Mutations in a nanobody designed against a type I restriction enzyme R protein domain

The target is the type I restriction enzyme R protein N-terminal domain-containing protein from Desulfobacterales.

Target sequence: MADEHHYVFGETEDFLTGEVLTDTHDERYRQKIARILVEEKGYAKEDVRPRLDLMAQAGENRRQLMVDFAVSVDGKTAMIIRYAPGSLITRHRPCIAAARLLEPYQVPFVVVTNGEDAQVLDVKTGKVIAEGLDSIPDKAALEELAGDAAFDPIDDKRREMESRIIYTYEAVGACNCDIC

Starting nanobody, numbered sequentially along the chain: QVQLVESGGGLVQPGGSLRLSCAASGSTLKVFFSGWYRQAPGKQRELVAHIVLEDMINYADSVKGRFTISRDNAKNTVYLQMNSLKPEDTAVYYCNEVRYDDDDDDDYDEEFEDSWGQGTQVTVSS

Modelled complex:
């Protein structure tokens, strides 16, 4: 039997795109986060890209990670958001790696969330700078944070190492499969 | 400069066991992850097993349940216990370590030490 997070309720329409999605507990949390971003935090729907795929590699071994949202200000992705049920702290390092690989530059901020709580991380320092769903930056706050941030790219050898980090975390058994 | 020295390879019959060792020397940096890759003739290198930090372990699907990775931090050595060996496990096995500077207040910096051993041959008999 699927656990509560994998129970299928039918179909729902994506708030951001209008696409038809499978209605699950996890998807309901993702839709909640999308609504918070647009309806409470002041982002336009065009500023928020959902469901971005990132391919992680360790040698020949490949695993796909989904970044749940990429949030842009001033034409650059300044923040990514990763939703997963459970503990937030185990998601810190792989989400930092995703922020370094998603774009041709380093995305400076990461939010990890389980839909009830959140932590905002500065990618440069690896440190939590805010906690709670209410602490997710609004558009004006993110514009200010991004104005002071470095977006410098990392080289190919470092990108390969960051890819191994994501692969390793996503290959460990806790909720790193498509069905979890 | 980190030097990685592998040992424990050799010829074994199908169903047999081997234990690979990788001893590291020459660095005081902390280990971020360590483990084993392998490369069979005519194929690309593939991951076999990793330990990330001290406790997150990842195995390739093809070796799950047969191989066990472990680390002895006091000896600065990582091990791969290989049981129920199959002809498909025949390859050169390479040790890999990534190390980092654990300064408490550091920005996450771009300097990692990414080191590879010379490889040790494992042959599961014909």
């Amino acid at each position: 039997m699927a656990d509560e997070h994998h129970y299928v309720f039918g179909e729902t329409e994506d708030f951001l795109t209008g696409e038809v999605l499978t209605d699950t507990h996890d998807e309901r949390y993702r839709q909640k986060i999308a609504r918070i971003l647009v309806e409470e935090k002041g982002y336009a729907k065009e500023d928020v890209r959902p469901r971005l795929d990132l391919m992680a590699q360790a040698g020949e071994n490949r695993r796909q990670l989904m970044v749940d949202f990429a949030v842009s200000v001033d034409g650059k992705t300044a923040m990514i958001i990763r939703y997963a049920p459970g503990s937030l702290i185990t998601r810190h390092r792989p989400c930092i790696a995703a922020a370094r690989l998603l774009e041709p530059y380093q995305v400076p901020f990461v939010v990890v969330t389980n839909g009830e709580d959140a932590q905002v991380l500065d990618v440069k320092t690896g440190k939590v700078i805010a906690e709670g769903l209410d602490s997710i930056p609004d558009k004006a706050a993110l514009e200010e944070l991004a104005g002071d941030a470095a977006f410098d790219p990392i080289d190919d050898k470092r990108r390969e190492m960051e890819s191994r980090i994501i692969y390793t975390y996503e290959a460990v058994g806790a909720c790193n499969c498509d069905i979890c | 400069q980190v030097q990685l020295v592998e040992s424990g390879g050799g010829l074994v019959q199908p169903g047999g066991s081997l234990r690979l060792s990788c001893a590291a020397s020459g660095s005081t940096l902390k280990v971020f992850f360590s483990g084993w890759y392998r490369q069979a003739p005519g194929k690309q290198r593939e991951l076999v097993a990793h330990i990330v930090l001290e406790d997150m372990i990842n195995y390739a699907d093809s070796v799950k349940g047969r191989f066990t990775i472990s680390r002895d931090n006091a000896k600065n050595t990582v091990y791969l216990q290989m049981n129920s060996l199959k002809p498909e496990d025949t390859a050169v096995y390479y040790c890999n370590e990534v190390r980092y500077d654990d300064d408490d207040d550091d920005d996450y910096d771009e300097e990692f030490e990414d080191s590879w051993g010379q490889g040790t041959q494992v042959t599961v008999s014909s």

All structures and binding effects are computed rather than measured, and they may be mistaken.

Step 1. With F32A+D106S+D114E, the binder is predicted to bind less readily than the starting design, which remains the template. In the template, CDR1 residue F32 rests against target R93 and I165. In CDR3, D114 forms a salt bridge with target R164 near the like-charged E160, while D106 has no stable partner. Losing the aromatic ring or lengthening the acid could be costly, but the variant cannot be placed reliably enough to tell.

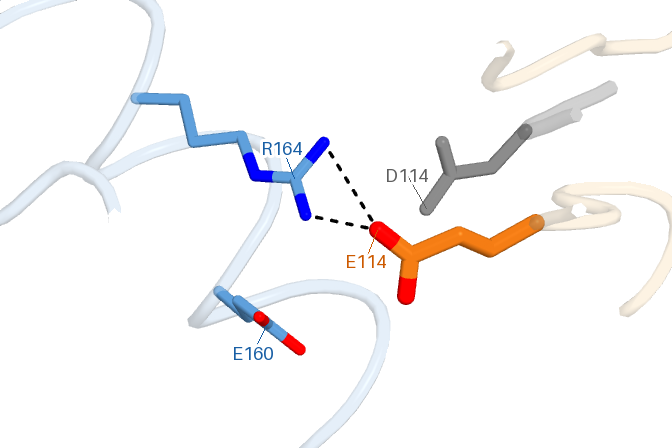
D114E beside target E160 and R164, with the old side chain gray, the new one orange and target residues blue. Here and below, any dashes link polar atoms that lie close in one sampled model; the discussion ignores those that don't recur across predictions.

Step 2. The predicted effect of M56F+Y108V on binding is detrimental, and the template is kept. CDR2 residue M56 originally touches target Y169. CDR3 residue Y108 lies against target R100 and K124 and shares a backbone hydrogen bond with K124. Phenylalanine is stiffer than methionine and valine much shorter than tyrosine, so either might fit poorly, but no dependable pose emerges.

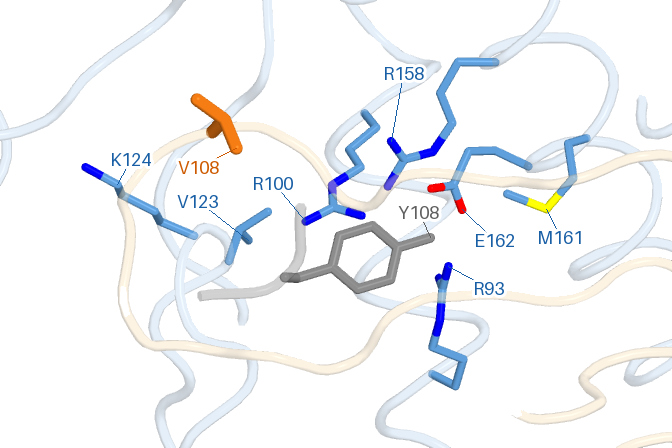
Y108V overlaid on the template pose, near target R93, R100 and K124.

Step 3. When Y108L+E110F is introduced, predicted binding is greatly weakened, and the pair is dropped. Leucine replaces the ring that meets target R100 and K124. Phenylalanine removes a charge from CDR3 residue 110, whose backbone hydrogen-bonds to target R158. An acid may suit these basic surroundings better, although the variant's position is too uncertain to assign the loss.

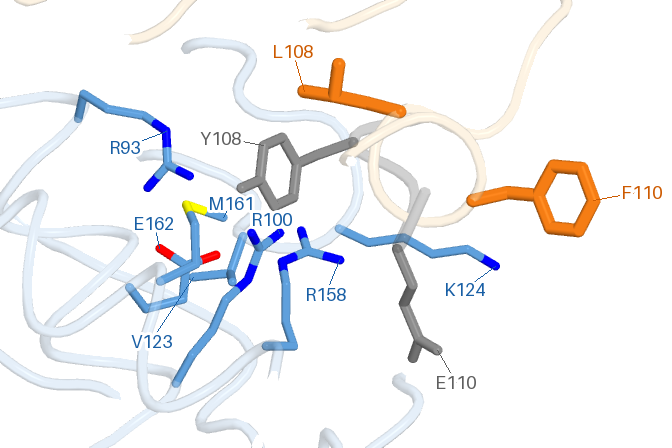
Y108L+E110F overlaid on the template pose, near target R100, K124 and R158.

Step 4. Carrying N96Q+D114Q, the binder is expected to bind far less readily, so the template stands. Both CDR3 residues originally engage target R164, N96 through a hydrogen bond and D114 through a salt bridge. The glutamines are longer and leave neither position charged. The model finds no reliable arrangement, which is consistent with R164 needing closely fitted polar partners.

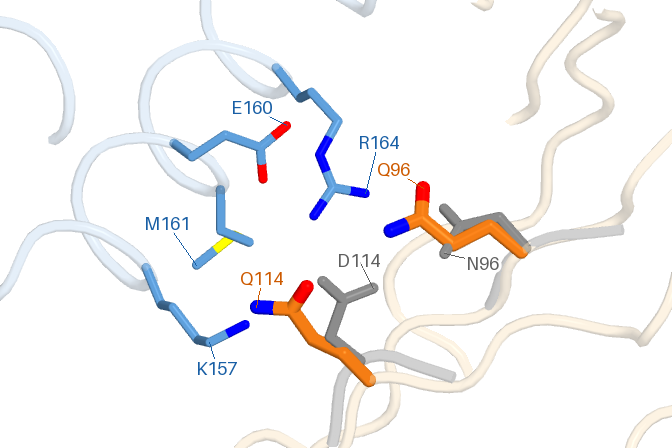
N96Q+D114Q overlaid on the template pose, near target E160, M161 and R164.

Step 5. The computed effect of F33D+H50L+L53H is unfavorable, and the mutations are discarded. CDR1 residue F33 covers target R164 and I165 in the template. In CDR2, H50 hydrogen-bonds to target T168 and L53 grazes Y169. Aspartate is a poor partner for isoleucine, and leucine's side chain cannot hydrogen-bond. Both are plausible causes, though the resulting pose is uncertain.

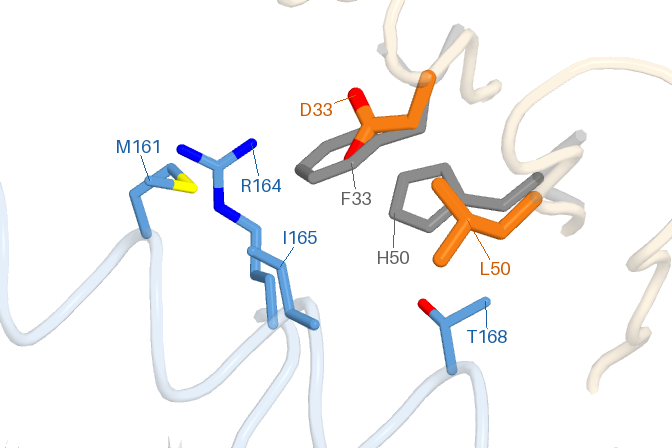
F33D+H50L overlaid on the template pose, near target R164, I165 and T168.

Step 6. When V52A+Y108L is introduced, predicted binding improves, and this variant becomes the template. The smaller CDR2 residue A52 keeps contact with target Y169 but gives up T168. L108 preserves the backbone bond to target K124 while its side chain moves from R100 and K124 to R93 and I96, a reasonable hydrophobic match. Binder F112 loses contact with target R158. Since Y108L also appears in step 3, that loss may stem from E110F or from the combination.

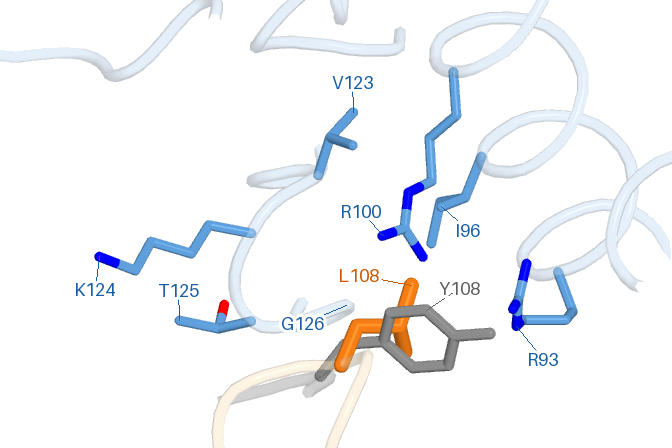
Y108L among target R93, I96, R100 and K124.

Step 7. With F32R+E54D+V98I, the binder is predicted to bind more readily, and all three mutations enter the template. R32 makes no lasting contact, giving up those F32 had with target R93, I165 and Y169. However, CDR2 residue 54, which only brushed target T90, now lies against Y169 and hydrogen-bonds to it. In CDR3, the larger I98 reaches target I165 as well as M161. Binder F33 gains Y169, and binder Y100 and D109 form a hydrogen bond and a salt bridge with target R93, which L108 leaves. These gains apparently outweigh the losses.

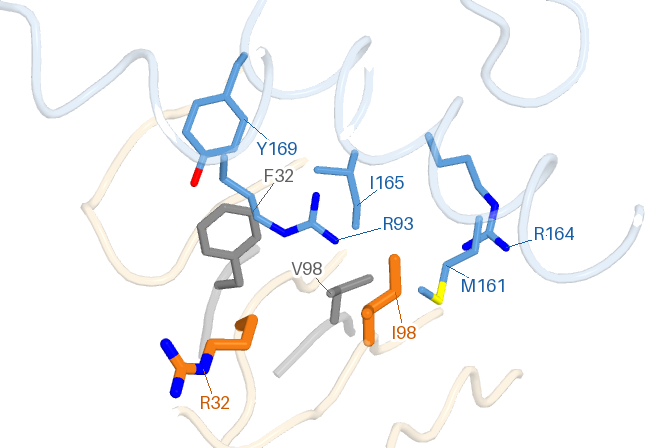
F32R+V98I near target R93, M161, I165 and Y169.

Step 8. The predicted effect of A52W+D109N is strongly detrimental, leaving the template unchanged. By now, binder A52 only skims target Y169, whereas CDR3 residue D109 forms salt bridges with target R93, R100 and R158, despite the nearby E162. Asparagine removes the charge serving this arginine cluster, and tryptophan may crowd position 52. No trustworthy pose is available to distinguish these explanations.

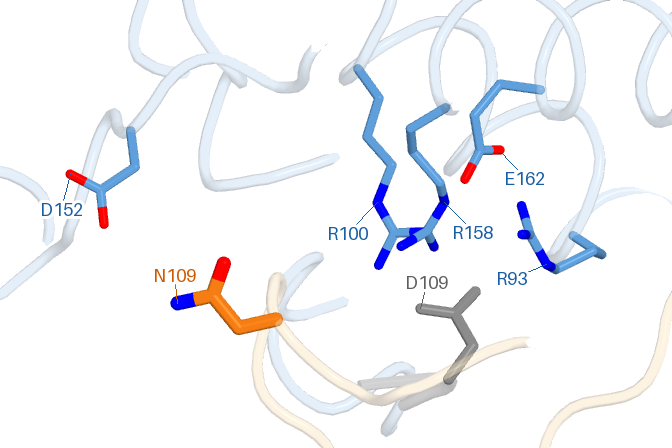
D109N overlaid on the template pose, near target R93, R100, R158 and E162.

Step 9. When H50K+N96D is introduced, modelled binding falls sharply, and the pair is rejected. K50 still touches target T168 but loses the hydrogen bond. D96 converts a hydrogen bond with target R164 into a salt bridge, yet more distant interactions fail: binder R45 with target E60, Y100 with R93, and D109 with R100. Binder R32 also approaches the like-charged target R93. The new salt bridge seems too little to offset this wider disturbance.

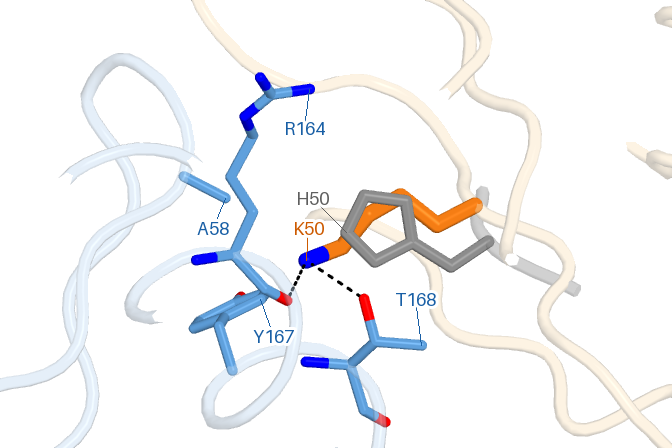
H50K beside target R164, Y167 and T168.

Step 10. Bearing M56V+F112Y, the binder is expected to bind more readily, and it becomes the new template. V56 lies against both target T168 and Y169, where methionine met only Y169, and nearby binder N58 gains contact with target Y167. CDR3 residue Y112 meets target R158 and M161, just as phenylalanine did. The visible gains suggest that compact valine suits this helical surface, but a contribution from Y112 cannot be excluded.

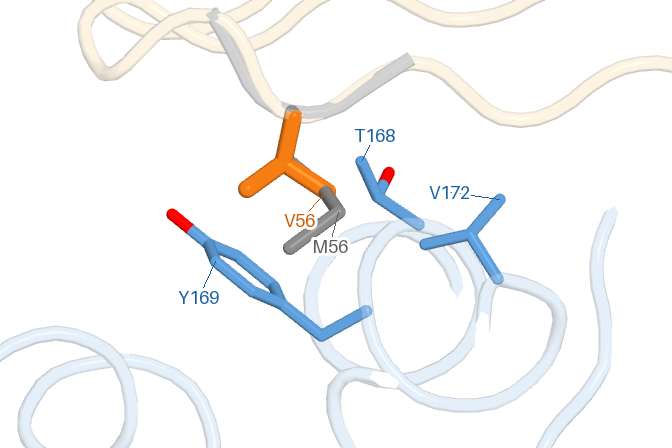
M56V beside target T168, Y169 and V172.

Step 11. The computed effect of D54I+D104S is unfavorable, so neither is retained. I54 loses both the hydrogen bond and the close contact that aspartate made with target Y169. CDR3 residue 104 is only marginally in touch with target K127 before and after. The loss at Y169 is the likelier cause, although both mutations remove negative charge.

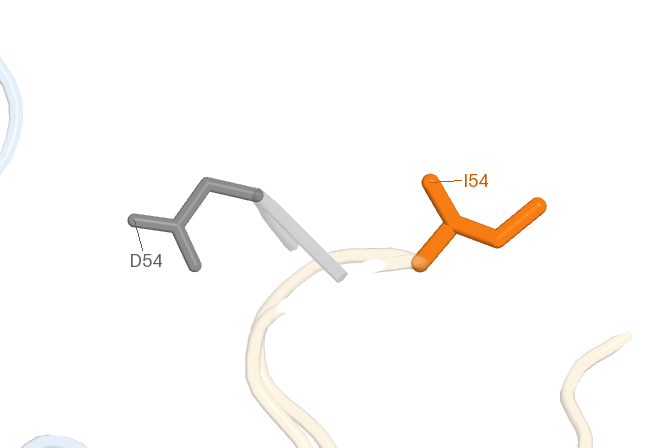
D54I, with the template overlaid on the new pose and no target residue close enough to draw.

Step 12. When D54V+Y100Q+D109E is introduced, predicted binding is much weaker, and the template is kept. V54 and Q100 merely graze target Y169 and R93, respectively, where their predecessors formed hydrogen bonds. E109 retains the charge but holds none of the salt bridges to the target's arginine cluster, suggesting that side-chain length matters. Binder E110 picks up target R100, while binder N58 loses its hold on target Y167.

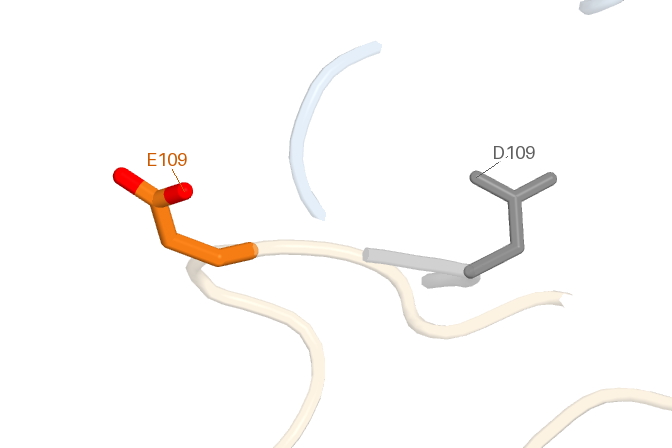
D109E, with the template overlaid on the new pose and no target residue near enough to show.

Step 13. With D102Q+D114Y, the binder is predicted to bind far less readily, and the variant is set aside. CDR3 residue 102 trades a faint contact with target K127 for one with G126. Y114 leans on target R164 and hydrogen-bonds to T168, but the salt bridge is gone. The binder shifts, and its F33 leaves target R93 and I165. The D114 salt bridge may therefore help fix the binder's orientation.

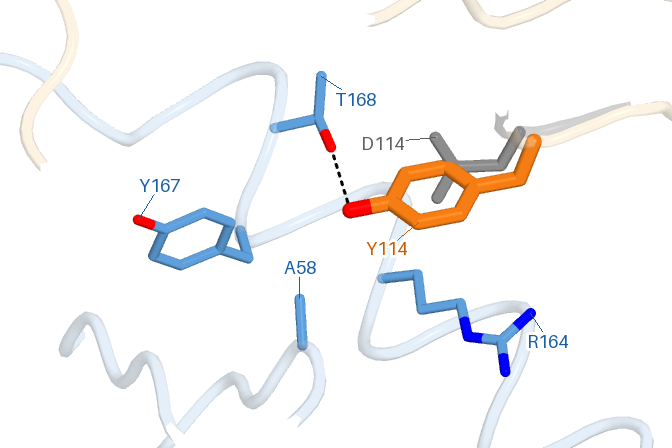
D114Y near target R164, Y167 and T168, with the template overlaid on the new pose.

Step 14. The modelled effect of N58H+D104I is strongly detrimental, and the template stands. In CDR2, H58 still touches target Y167 and A171 but loses T168 and the hydrogen bond to the Y167 backbone. I104 stays peripheral, brushing target K124 and T125. Binder H50, V56 and D107 lose contact with target R164, T168 and K124, respectively. The bulkier histidine may unsettle the fit of CDR2.

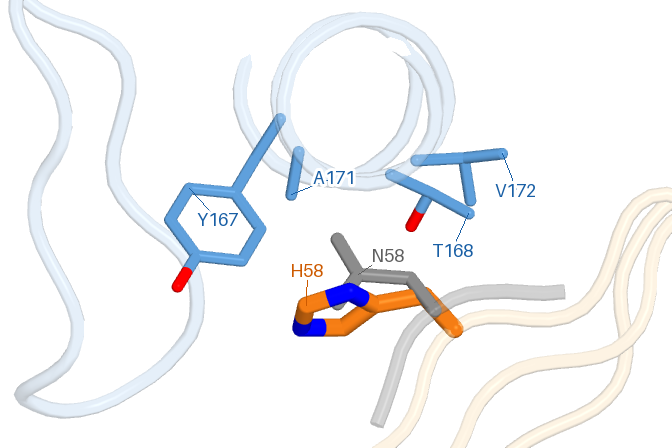
N58H beside target Y167, T168 and A171.

Step 15. When D102I+L108T is introduced, predicted binding drops steeply, and neither mutation is kept. I102 gains contact with target G126. However, L108 had nestled against target I96, T125 and G126 with a backbone bond to K124, and T108 only skims K124. Binder F33, H50 and V56 also lose contacts. A short, polar side chain probably cannot hold this part of CDR3 in place.

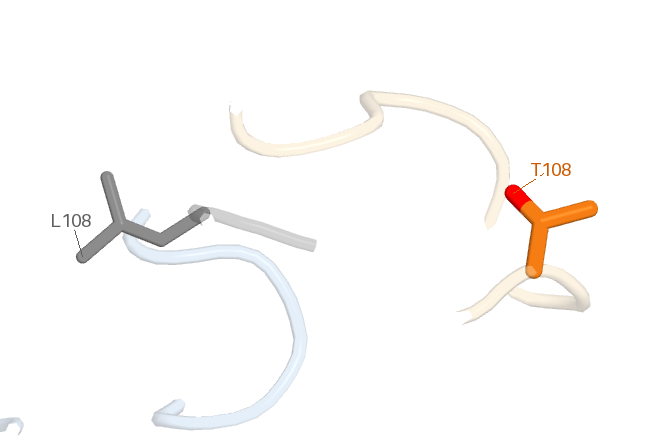
L108T, with the template overlaid on the new pose and no target residue within drawing range.

Step 16. Carrying F33L+Y112L, the binder is expected to bind less readily, so the template is unchanged. L33 keeps target I165 and T168 and adds R164, but no longer spans R93 and Y169. L112 preserves the contacts with target R158 and M161. Binder N58 loses target Y167, and binder R32 nears the like-charged R93. The broader aromatic ring appears to serve position 33 better.

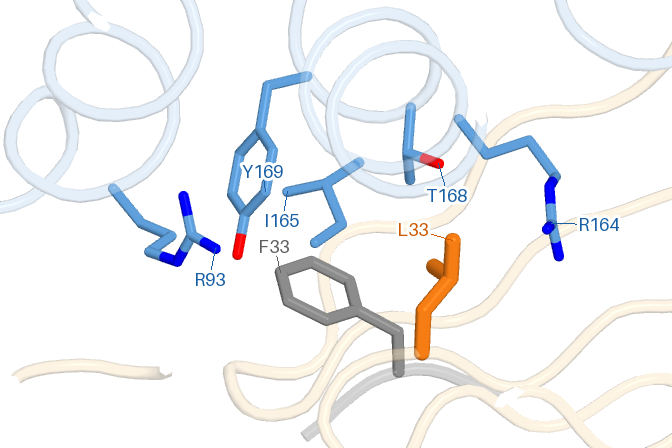
F33L among target R93, R164, I165, T168 and Y169.

Step 17. The predicted effect of D102P+D103E+Y112G is strongly unfavorable, and the variant is dropped. Binder P102 and E103 have no stable partners, and the aspartates they replace had little or no contact. G112 loses target R158 and M161 entirely, while binder F33, H50 and V56 also lose contacts. Removal of the ring is the most direct explanation, though proline and glycine could also reshape CDR3.

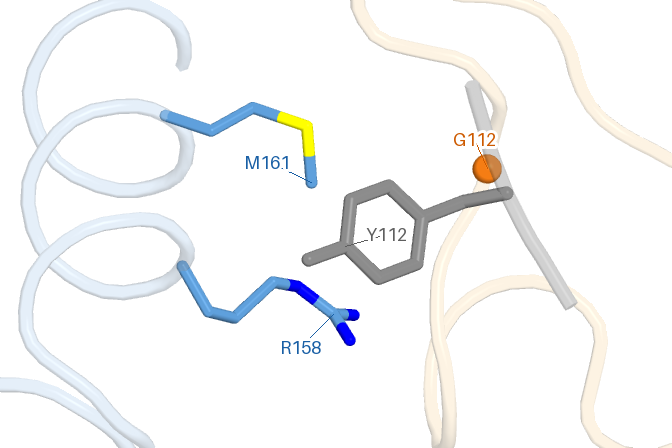
Y112G beside target R158 and M161.

Step 18. When F33L+Y100F is introduced, computed binding is greatly weakened, and the template is retained. L33 now touches only target R164 and T168. F100 lacks tyrosine's hydroxyl, loses the hydrogen bond to target R93 and settles against I165, which binder I98 no longer reaches. Binder R32 again approaches target R93. The larger loss than in step 16 suggests that the hydroxyl matters, although Y100F is not tested alone.

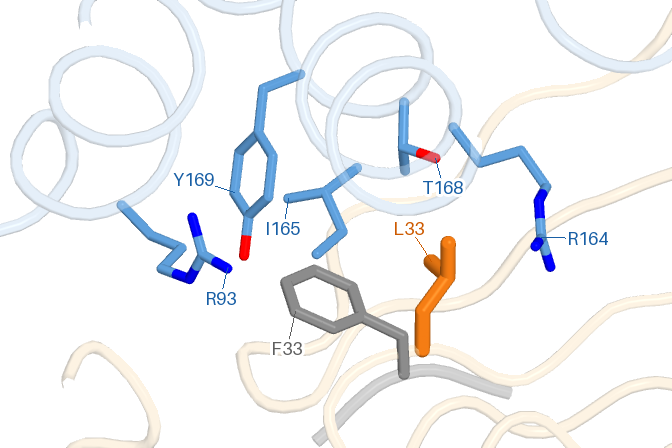
F33L near target R93, R164, I165, T168 and Y169.

The best design is the template from step 10, which carries F32R+V52A+E54D+M56V+V98I+Y108L+F112Y. It is predicted to bind far better than the starting nanobody, and its interface is modelled with confidence.

Final sequence: QVQLVESGGGLVQPGGSLRLSCAASGSTLKVRFSGWYRQAPGKQRELVAHIALDDVINYADSVKGRFTISRDNAKNTVYLQMNSLKPEDTAVYYCNEIRYDDDDDDDLDEEYEDSWGQGTQVTVSS

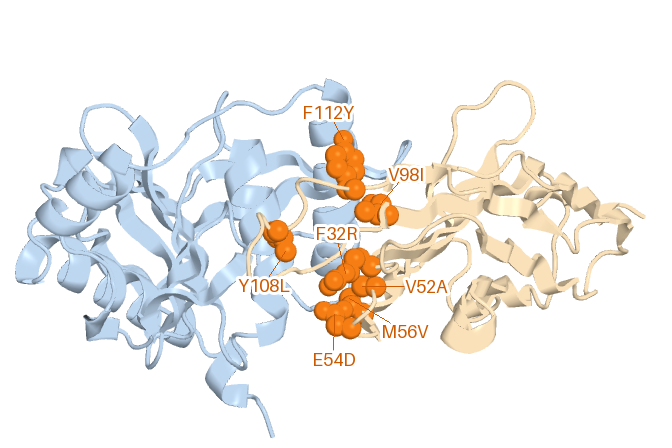
The final complex, with the target pale blue, the binder pale orange and side chains that differ from the start as orange spheres.

Because every step combines mutations, preferences at single positions are inferences. Along the target's helical surface from R158 to A171, the predictions favor an aromatic ring at binder position 33, compact hydrophobic residues at 56 and 98, and a large side chain such as tyrosine at 112. They also favor specific polar partners: binder H50 for target T168, D54 for Y169, N58 for the Y167 backbone, and N96 and D114 for R164.

The target's R93, R100 and R158 cluster appears to need aspartate at binder position 109, supported by the hydrogen bond from binder Y100 to R93. Leucine at binder position 108 suits target I96 and the stretch from K124 to G126. Binder framework residues Y37, Q44, R45 and L47 complete the interface, mainly around target A58 to N61.

The predictions disfavor neutralizing or lengthening binder D109 and D114, placing hydrophobic residues at 54, and adding bulk at 52 or 58. They also argue against reducing the size of F33, L108 or Y112, or replacing side chains that hydrogen-bond to the target.